Researcher: The target is a TonB family protein from Brevundimonas sp.: MMLVVAAVLGLVGVQEAAPTPLTPFRDVPWTRSPQVEYPAAALSRGVDRGVVTIDCAVEATGALSDCRTTEDQPAELGFGRMALSAMRQARVDTQRWTQSRVAVRLSFVSSEA

The starting antibody Fv, with each chain numbered sequentially, is: VH: QVQLVQSGAEVKKPGSSVKVSCKASGGSFSKRRVSWVRQAPGQGLEWMGSILASYGLANYAQKFQGRVTITADESTSTAYMELSSLRSEDTAVYYCARKFELAFAHWGQGTLVTVSS VL: DIQMTQSPSSVSASVGDRVTITCRASQGIYDGLNWYQQKPGKAPKLLIYAINKLQSGVPSRFSGSGSGTDFTLTISSLQPEDFATYYCQQSFDLNTFGQGTKVEIK

Structure prediction before any mutation:
Amino acid sequence: MMLVVAAVLGLVGVQEAAPTPLTPFRDVPWTRSPQVEYPAAALSRGVDRGVVTIDCAVEATGALSDCRTTEDQPAELGFGRMALSAMRQARVDTQRWTQSRVAVRLSFVSSEA
Amino acid sequence: QVQLVQSGAEVKKPGSSVKVSCKASGGSFSKRRVSWVRQAPGQGLEWMGSILASYGLANYAQKFQGRVTITADESTSTAYMELSSLRSEDTAVYYCARKFELAFAHWGQGTLVTVSS
Amino acid sequence: DIQMTQSPSSVSASVGDRVTITCRASQGIYDGLNWYQQKPGKAPKLLIYAINKLQSGVPSRFSGSGSGTDFTLTISSLQPEDFATYYCQQSFDLNTFGQGTKVEIK
């Protein structure tokens, strides 16, 4: 059954998940927008900005689950943890958002303009 | 208009300390970081540290950790930088600066500190 | 610490020349890249912030470009007042300046 073995190996390669495309934050139809806070560790270090890219499953209710950070910079200053916390509170309008996942880049800025 | 006015030039002996002041006018003092940047003669710019006055949070470049102390007085809108255990290589112009759009848009006039025996 | 490396260390140029200065960060800094001009005896002057945004009052012959770790300042047609030292600076994780590039008259 060499064809079955080759097909299984080919299907494994074909089944590799594609990355979720980034959507600009304001283009996501939020019914409850994520509310991020600036992490205390970054403030103490004097780091004035941070970047988190976060990818979540969209539940039928519009809640977000299975969230993962794919970018969290500068590292170990708490930006990723703040983003995860904010996304857990967020809701998406599933009448307008039909994809199974959403990925956004969040920018954190501490300086006043 | 934001203006930063620094204290005058100083001549110091090795082993002593210097404290440079930076008085801010215009704009909010308490919610904006004041940074200190130095420049030795003929050399480039070197960030030393900063303070966010409203939180009393100071941070320092690793090179200066343990020798520099940055403080602020909200009542006078003045930041201070004190550098201890001075050596001849600390001879430099010391600038205070504030950010706008995350870049140093506002600079003091500079304070020359000369360390010589 | 994010290291910032400028090249060249100096450039000798004539009025009207196109001058290009490069800056490389030791890691990605997103849009946290700024450029300054400094003349002898003066405080630095902000030229460009966030890679390519021109500070108010800066002539349009100055432009910035780049992404990731590699950034460029361009002076499209050098003027007599442009002879100065130029610094890049990252503002993403604390602050680090490049070592400077001196632009001299040929």

Modeller: Every structure here, and every gain, loss or neutral effect, is a computational estimate rather than a measurement.

Researcher: Heavy Leu52, in CDR-H2, only grazes the target's Leu43. Is L52I bad news for binding?

Modeller: Yes, predicted binding falls, and the complex cannot be placed reliably. Isoleucine branches closer to the backbone, which may suit this loop poorly, but such a faint contact explains little.

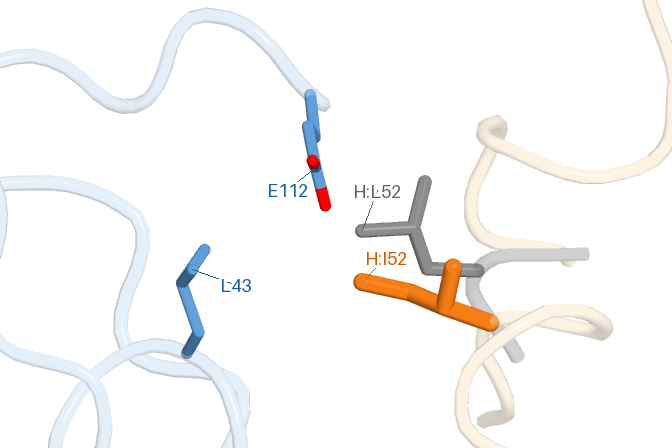
Heavy L52I near Leu43 and Glu112, with the old side chain gray, the new one orange and target residues blue. In every panel, a dashed line is a polar contact in that particular model; the text follows the consensus of the predictions, so the two can differ.

Researcher: Heavy Asn59 rests against the target's Arg45, and light Phe92, in CDR-L3, covers its Arg49, Val51, Gln73 and Pro74. Should heavy N59Y with light F92L keep, gain or lose binding?

Modeller: It is likely to lose binding, and no dependable pose emerges. Tyrosine may crowd the target's helix end, or leucine may cover too little of the patch. Either could be responsible.

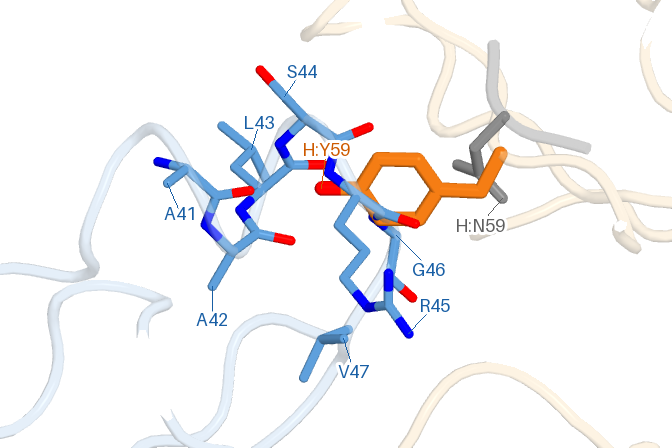
Heavy N59Y laid onto the reference pose, beside target residues Ala41 to Val47.

Researcher: Heavy Arg32, in CDR-H1, brushes the target's Glu112, and light Asp31, in CDR-L1, forms a salt bridge with its Arg49. Characterise heavy R32W with light D31L.

Modeller: Impaired predicted binding, with the docking left uncertain. Both substitutions put hydrophobic groups beside charged target residues, a plausible cost that cannot be divided between them.

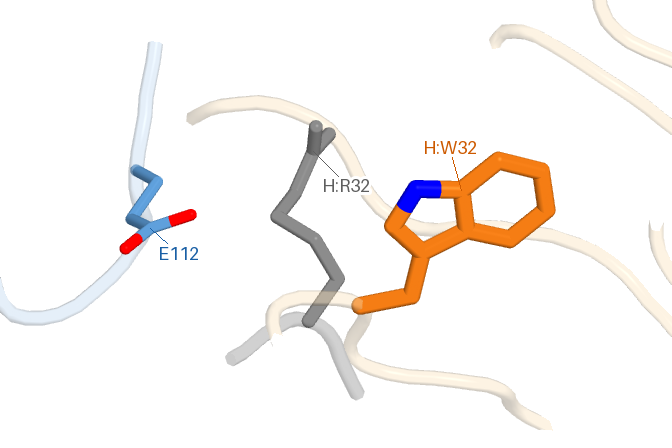
Heavy R32W laid onto the reference pose, near the target's Glu112.

Researcher: Heavy Tyr55, in CDR-H2, lies against the target's Leu43, and light Phe92 covers the patch around Val51. Does heavy Y55R with light F92W hurt?

Modeller: No, predicted binding improves greatly, and this variant becomes the reference. Arg55 forms a salt bridge with Glu112, while the larger ring of Trp92 keeps the phenylalanine's contacts and adds the target's Gly50. Elsewhere, heavy Asn59 gains a hydrogen bond to Ser44's backbone, and heavy Lys99 loses its salt bridge to Asp48. Charge pairing and broader coverage could both help, but this variant cannot separate them.

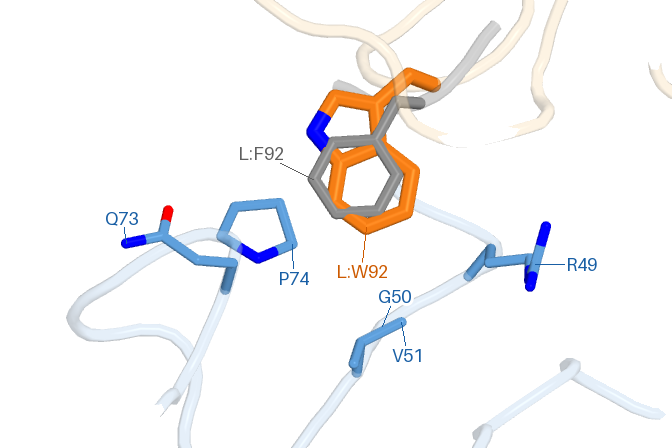
Light F92W with the target's Arg49, Gly50, Val51, Gln73 and Pro74.

Researcher: Heavy Leu57 now touches the target's Leu43 and Ser44, and light Leu94 touches its Gly46. What is expected of heavy L57G with light L94I?

Modeller: A large loss of binding is likely, and no trustworthy pose is found. Glycine removes a side chain from against the helix and may loosen CDR-H2, while isoleucine alters the shape facing Gly46. Their shares are unknown.

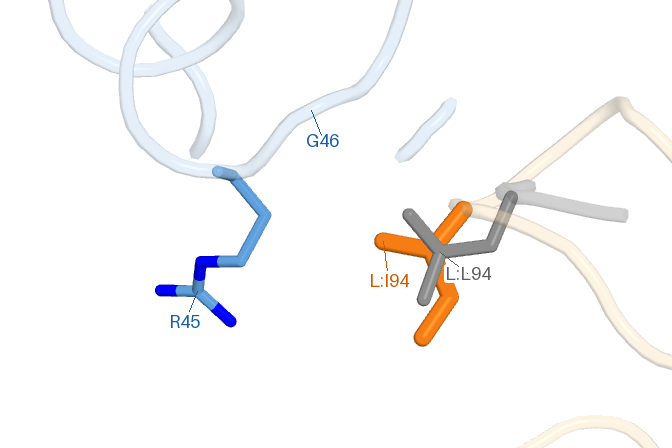
Light L94I beside the target's Arg45 and Gly46.

Researcher: Then characterise light L94Y alone, replacing that same leucine against Gly46.

Modeller: Severely impaired binding, by prediction. Tyr94 lies against Arg45 instead, and added contacts, from heavy Arg32 to Ala113 and heavy Arg55 to Leu43, do not compensate. Leucine probably fits the turn at Gly46 in a way a long, flat ring cannot.

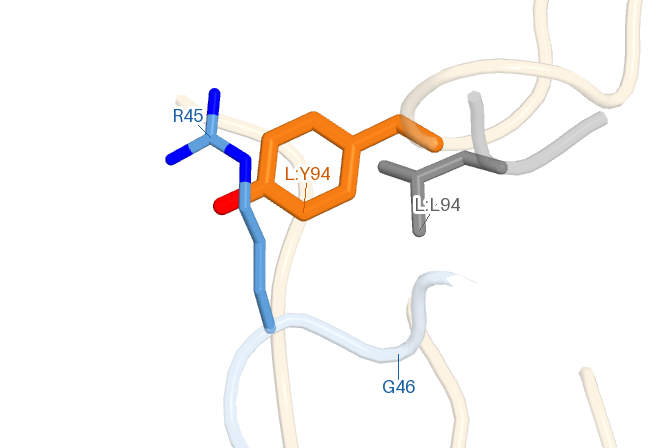
Light L94Y with the target's Arg45 and Gly46.

Researcher: Heavy Asn59 hydrogen-bonds to the backbone of the target's Ser44 and Arg45. Is N59Q bad news?

Modeller: Neither good nor bad in the prediction, so Asn59 stays. Glutamine keeps the bond to Ser44 and rests against Arg45 and Gly46, while heavy Arg32 meets Ala113. Either amide seems able to serve the backbone exposed at this helix end.

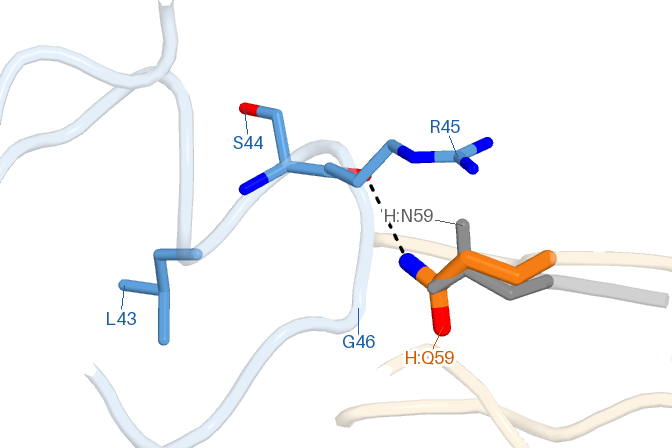
Heavy N59Q beside the target's Leu43, Ser44, Arg45 and Gly46.

Researcher: Heavy Lys31, in CDR-H1, skims the target's last residues, Ser111, Glu112 and Ala113. Should K31N keep, gain or lose binding?

Modeller: It is likely to lose binding. The pose shifts, and asparagine retains only a faint touch on Ser111. Lysine's positive charge may attract this acidic tail even without a steady salt bridge.

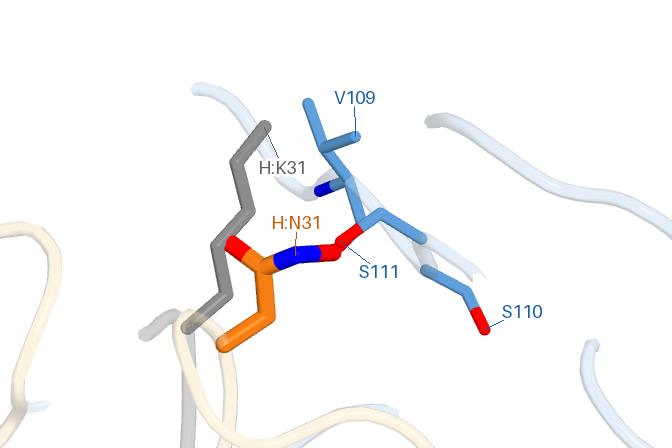
Heavy K31N, with the earlier binder laid onto the new pose, near the target's Val109, Ser110 and Ser111.

Researcher: Heavy Phe100, in CDR-H3, has no lasting contact with the target. Characterise F100K.

Modeller: Improved predicted binding, and Lys100 is carried forward. It makes no lasting contact either, although heavy Arg55 now reaches Leu43. An effect on loop shape or overall charge is possible, but the contacts do not explain the gain.

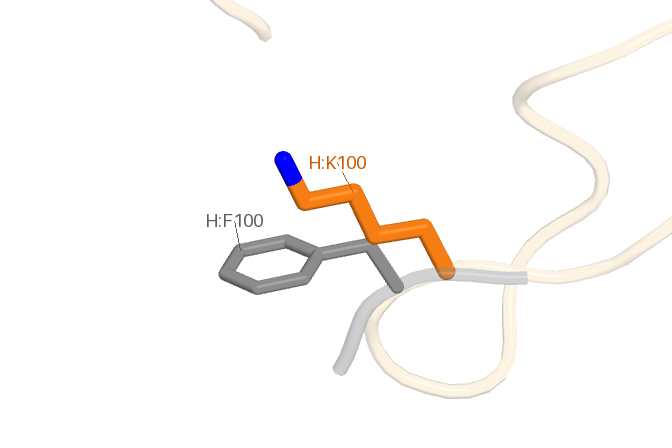
Heavy F100K, with no target residue close enough to be drawn.

Researcher: In this reference, heavy Leu52 leans on the target's Glu112. Does L52Q do harm?

Modeller: Yes, predicted binding drops sharply. Glutamine keeps that contact and adds a hydrogen bond to Glu112, but heavy Leu57 loses touch with Leu43. Since isoleucine also fared worse, leucine's particular shape may support CDR-H2, and an extra hydrogen bond is evidently no replacement.

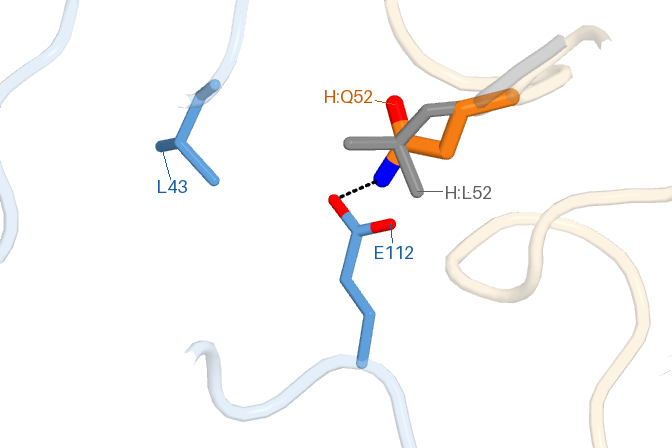
Heavy L52Q with the target's Leu43 and Glu112.

Researcher: Heavy Lys31 now only brushes the target's Glu112. Which way should K31D move binding?

Modeller: A loss is likely. Aspartate makes the same faint contact, and heavy Leu52 comes away from Glu112. Both replacements of Lys31 remove a positive charge near the acidic tail, and this one may add repulsion.

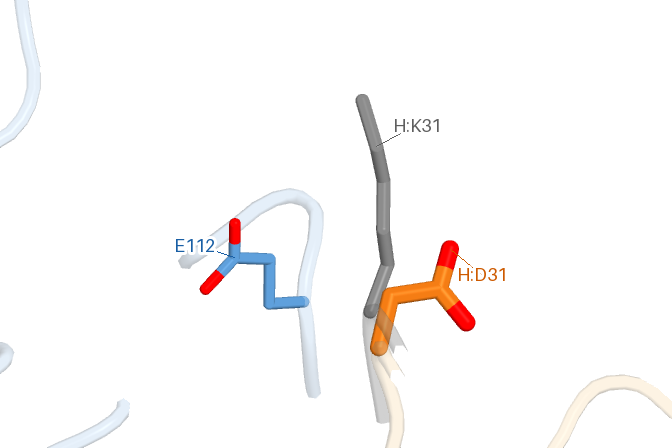
Heavy K31D near the target's Glu112.

Researcher: Heavy Arg55 touches the target's Leu43 and pairs with its Glu112, while light Leu94 sits against Gly46. Characterise heavy R55E with light L94P.

Modeller: Greatly impaired predicted binding, with no reliable placement. Glutamate would set like charges together at Glu112, and proline would constrain CDR-L3 while removing leucine's reach. Either might be enough.

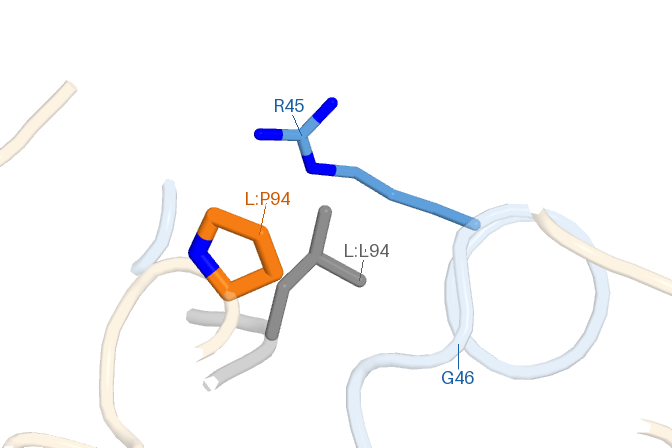
Light L94P laid onto the reference pose, beside the target's Arg45 and Gly46.

Researcher: Heavy Leu57 contacts the target's Leu43 and Ser44, and heavy Leu102, in CDR-H3, contacts its Arg49. Is L57V with L102M bad news?

Modeller: Yes, binding is predicted to weaken. Met102 touches Asp48 as well as Arg49, but the shorter Val57 keeps only Ser44. Losing the hydrophobic contact with Leu43 may matter, though neither substitution is isolated.

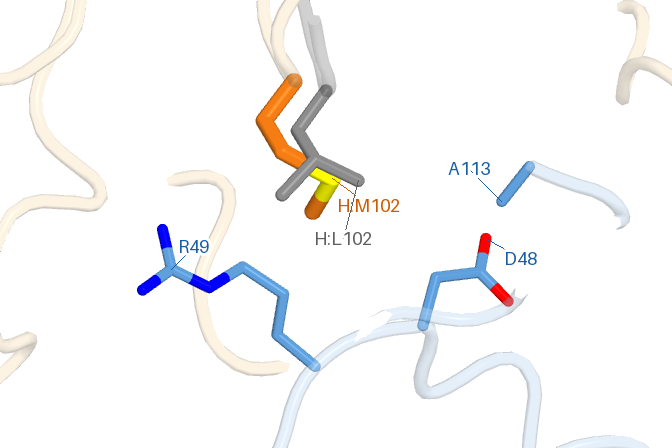
Heavy L102M with the target's Asp48, Arg49 and Ala113.

Researcher: With heavy Leu102 still against Arg49, is L102F alone expected to keep, gain or lose binding?

Modeller: It is likely to gain, and it becomes the reference. The ring lies against Asp48 and Arg49. Heavy Ser54 gains a hydrogen bond to Glu112, heavy Arg55 settles against that residue, and light Ser91 hydrogen-bonds to Arg49, although heavy Leu57 leaves Ser44. Aromatic faces suit arginine, and this one may also seat the neighbouring loops better.

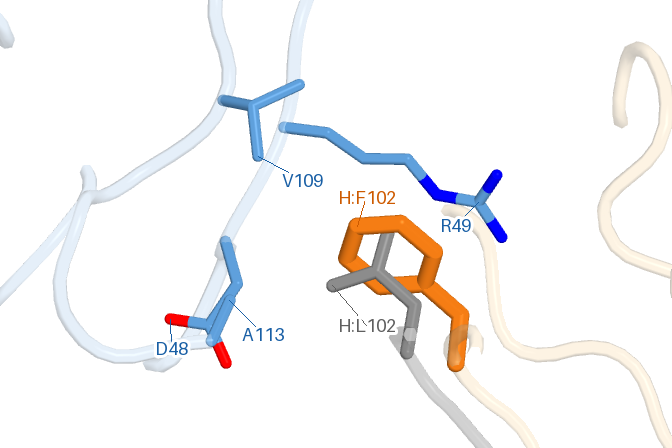
Heavy L102F with the target's Asp48, Arg49, Val109 and Ala113.

Researcher: Characterise heavy F102Y, at that ring against Asp48 and Arg49.

Modeller: Essentially unchanged predicted binding, so Phe102 stays. Tyrosine keeps both contacts. Heavy Lys31 and Arg33 reach Ala113, and heavy Leu52 reaches Leu43, without net benefit. The ring appears to be what counts, with the hydroxyl merely tolerated.

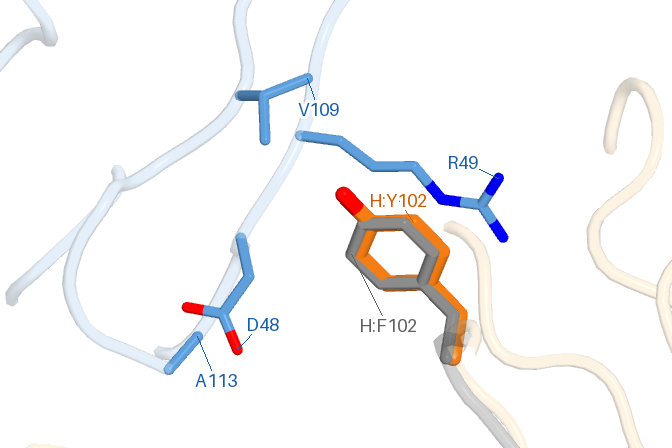
Heavy F102Y with the target's Asp48, Arg49, Val109 and Ala113.

Researcher: Heavy Arg55 lies along the target's Glu112 and forms a salt bridge with it. Does R55Y, restoring the starting residue, hurt?

Modeller: Yes, the predicted loss is large. Tyrosine touches Leu43 and Glu112, but the salt bridge goes, as does heavy Ser54's hydrogen bond. This isolates Arg55 as important in the current reference, probably through charge pairing. It does not tell us how much light Trp92 contributes.

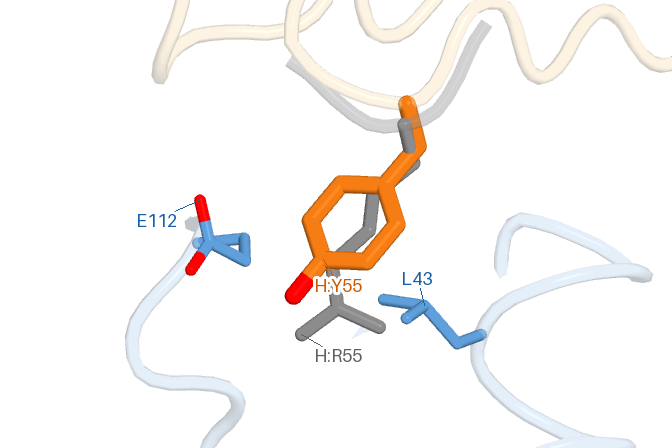
Heavy R55Y with the target's Leu43 and Glu112.

Researcher: Heavy Phe102 contacts the target's Asp48 and Arg49. Light Tyr30, in CDR-L1, covers its Val51, Glu71 and Gln73 and hydrogen-bonds to Glu71. What should heavy F102S with light Y30N do?

Modeller: It is likely to lose heavily, and no convincing pose remains. Small polar side chains probably cannot replace the surface of the two rings, though the cost of each is unresolved.

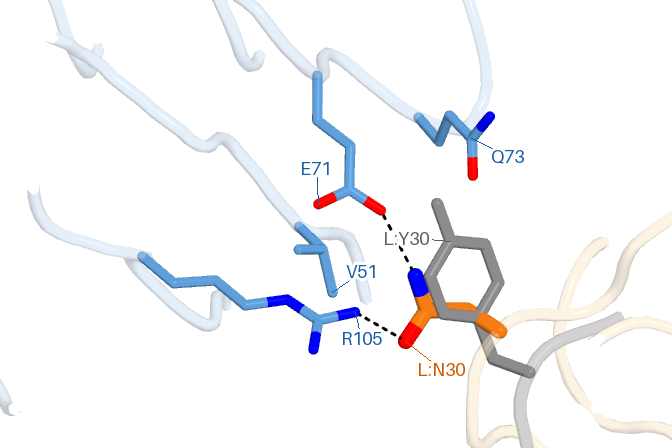
Light Y30N with the target's Val51, Glu71, Gln73 and Arg105.

Researcher: Light Asp31 still forms its salt bridge with the target's Arg49. Characterise D31Q.

Modeller: Predicted binding is about the same, and Asp31 is retained. Glutamine makes no persistent target contact, while heavy Leu57 regains Ser44. This salt bridge seems dispensable, perhaps because heavy Phe102 and light Ser91 and Trp92 also engage Arg49 in the reference.

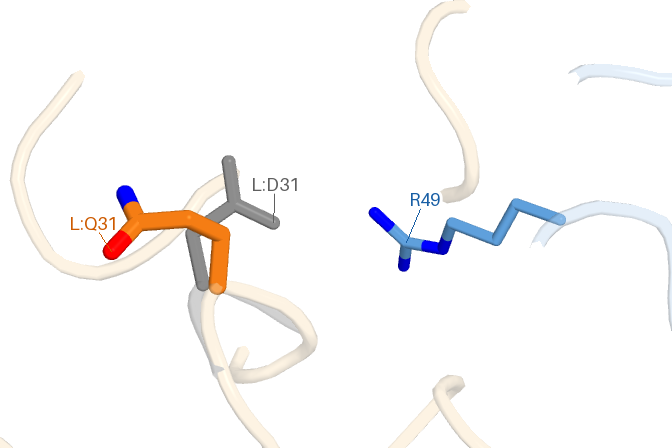
Light D31Q near the target's Arg49.

Researcher: Which design is best overall?

Modeller: The one carrying heavy Y55R, F100K and L102F with light F92W. Its predicted binding is far better than the start's, and its interface is modelled with confidence. Its sequence is: VH: QVQLVQSGAEVKKPGSSVKVSCKASGGSFSKRRVSWVRQAPGQGLEWMGSILASRGLANYAQKFQGRVTITADESTSTAYMELSSLRSEDTAVYYCARKKEFAFAHWGQGTLVTVSS VL: DIQMTQSPSSVSASVGDRVTITCRASQGIYDGLNWYQQKPGKAPKLLIYAINKLQSGVPSRFSGSGSGTDFTLTISSLQPEDFATYYCQQSWDLNTFGQGTKVEIK

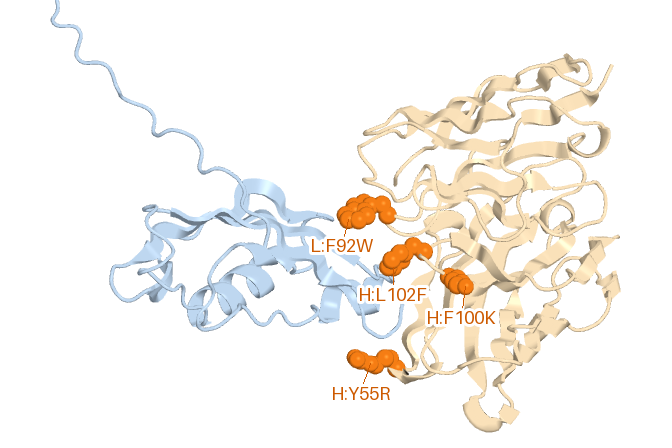
The whole final complex, with the target pale blue, the binder pale orange and side chains that differ from the start as orange spheres.

Researcher: What does this target want from a binder?

Modeller: The predictions favor positive charge near its tail, above all arginine at heavy 55 against Glu112, with heavy Ser54 alongside and lysine at heavy 31. Lysine is also favored over phenylalanine at heavy 100, for unclear reasons.

Around the target's Arg49 and Val51, they favor aromatic surfaces. Phenylalanine or tyrosine serves at heavy 102. The best design also has light Trp92 and Tyr30 there, though neither is varied alone.

At the helix end and turn from Leu43 to Gly46, they favor leucine at light 94, an amide at heavy 59 and, less certainly, leucine at heavy 57. Heavy 52, nearby, also prefers leucine. Heavy Arg33 pairs with Asp48 and light Asp93 with Arg45, but their value is untested, and the bridge from light Asp31 shows that such pairs can be expendable.

The predictions argue against removing positive charge near Glu112, putting tyrosine at light 94, or stripping away the aromatic rings together. Extra contacts alone are no guide, since several variants add them without any predicted gain.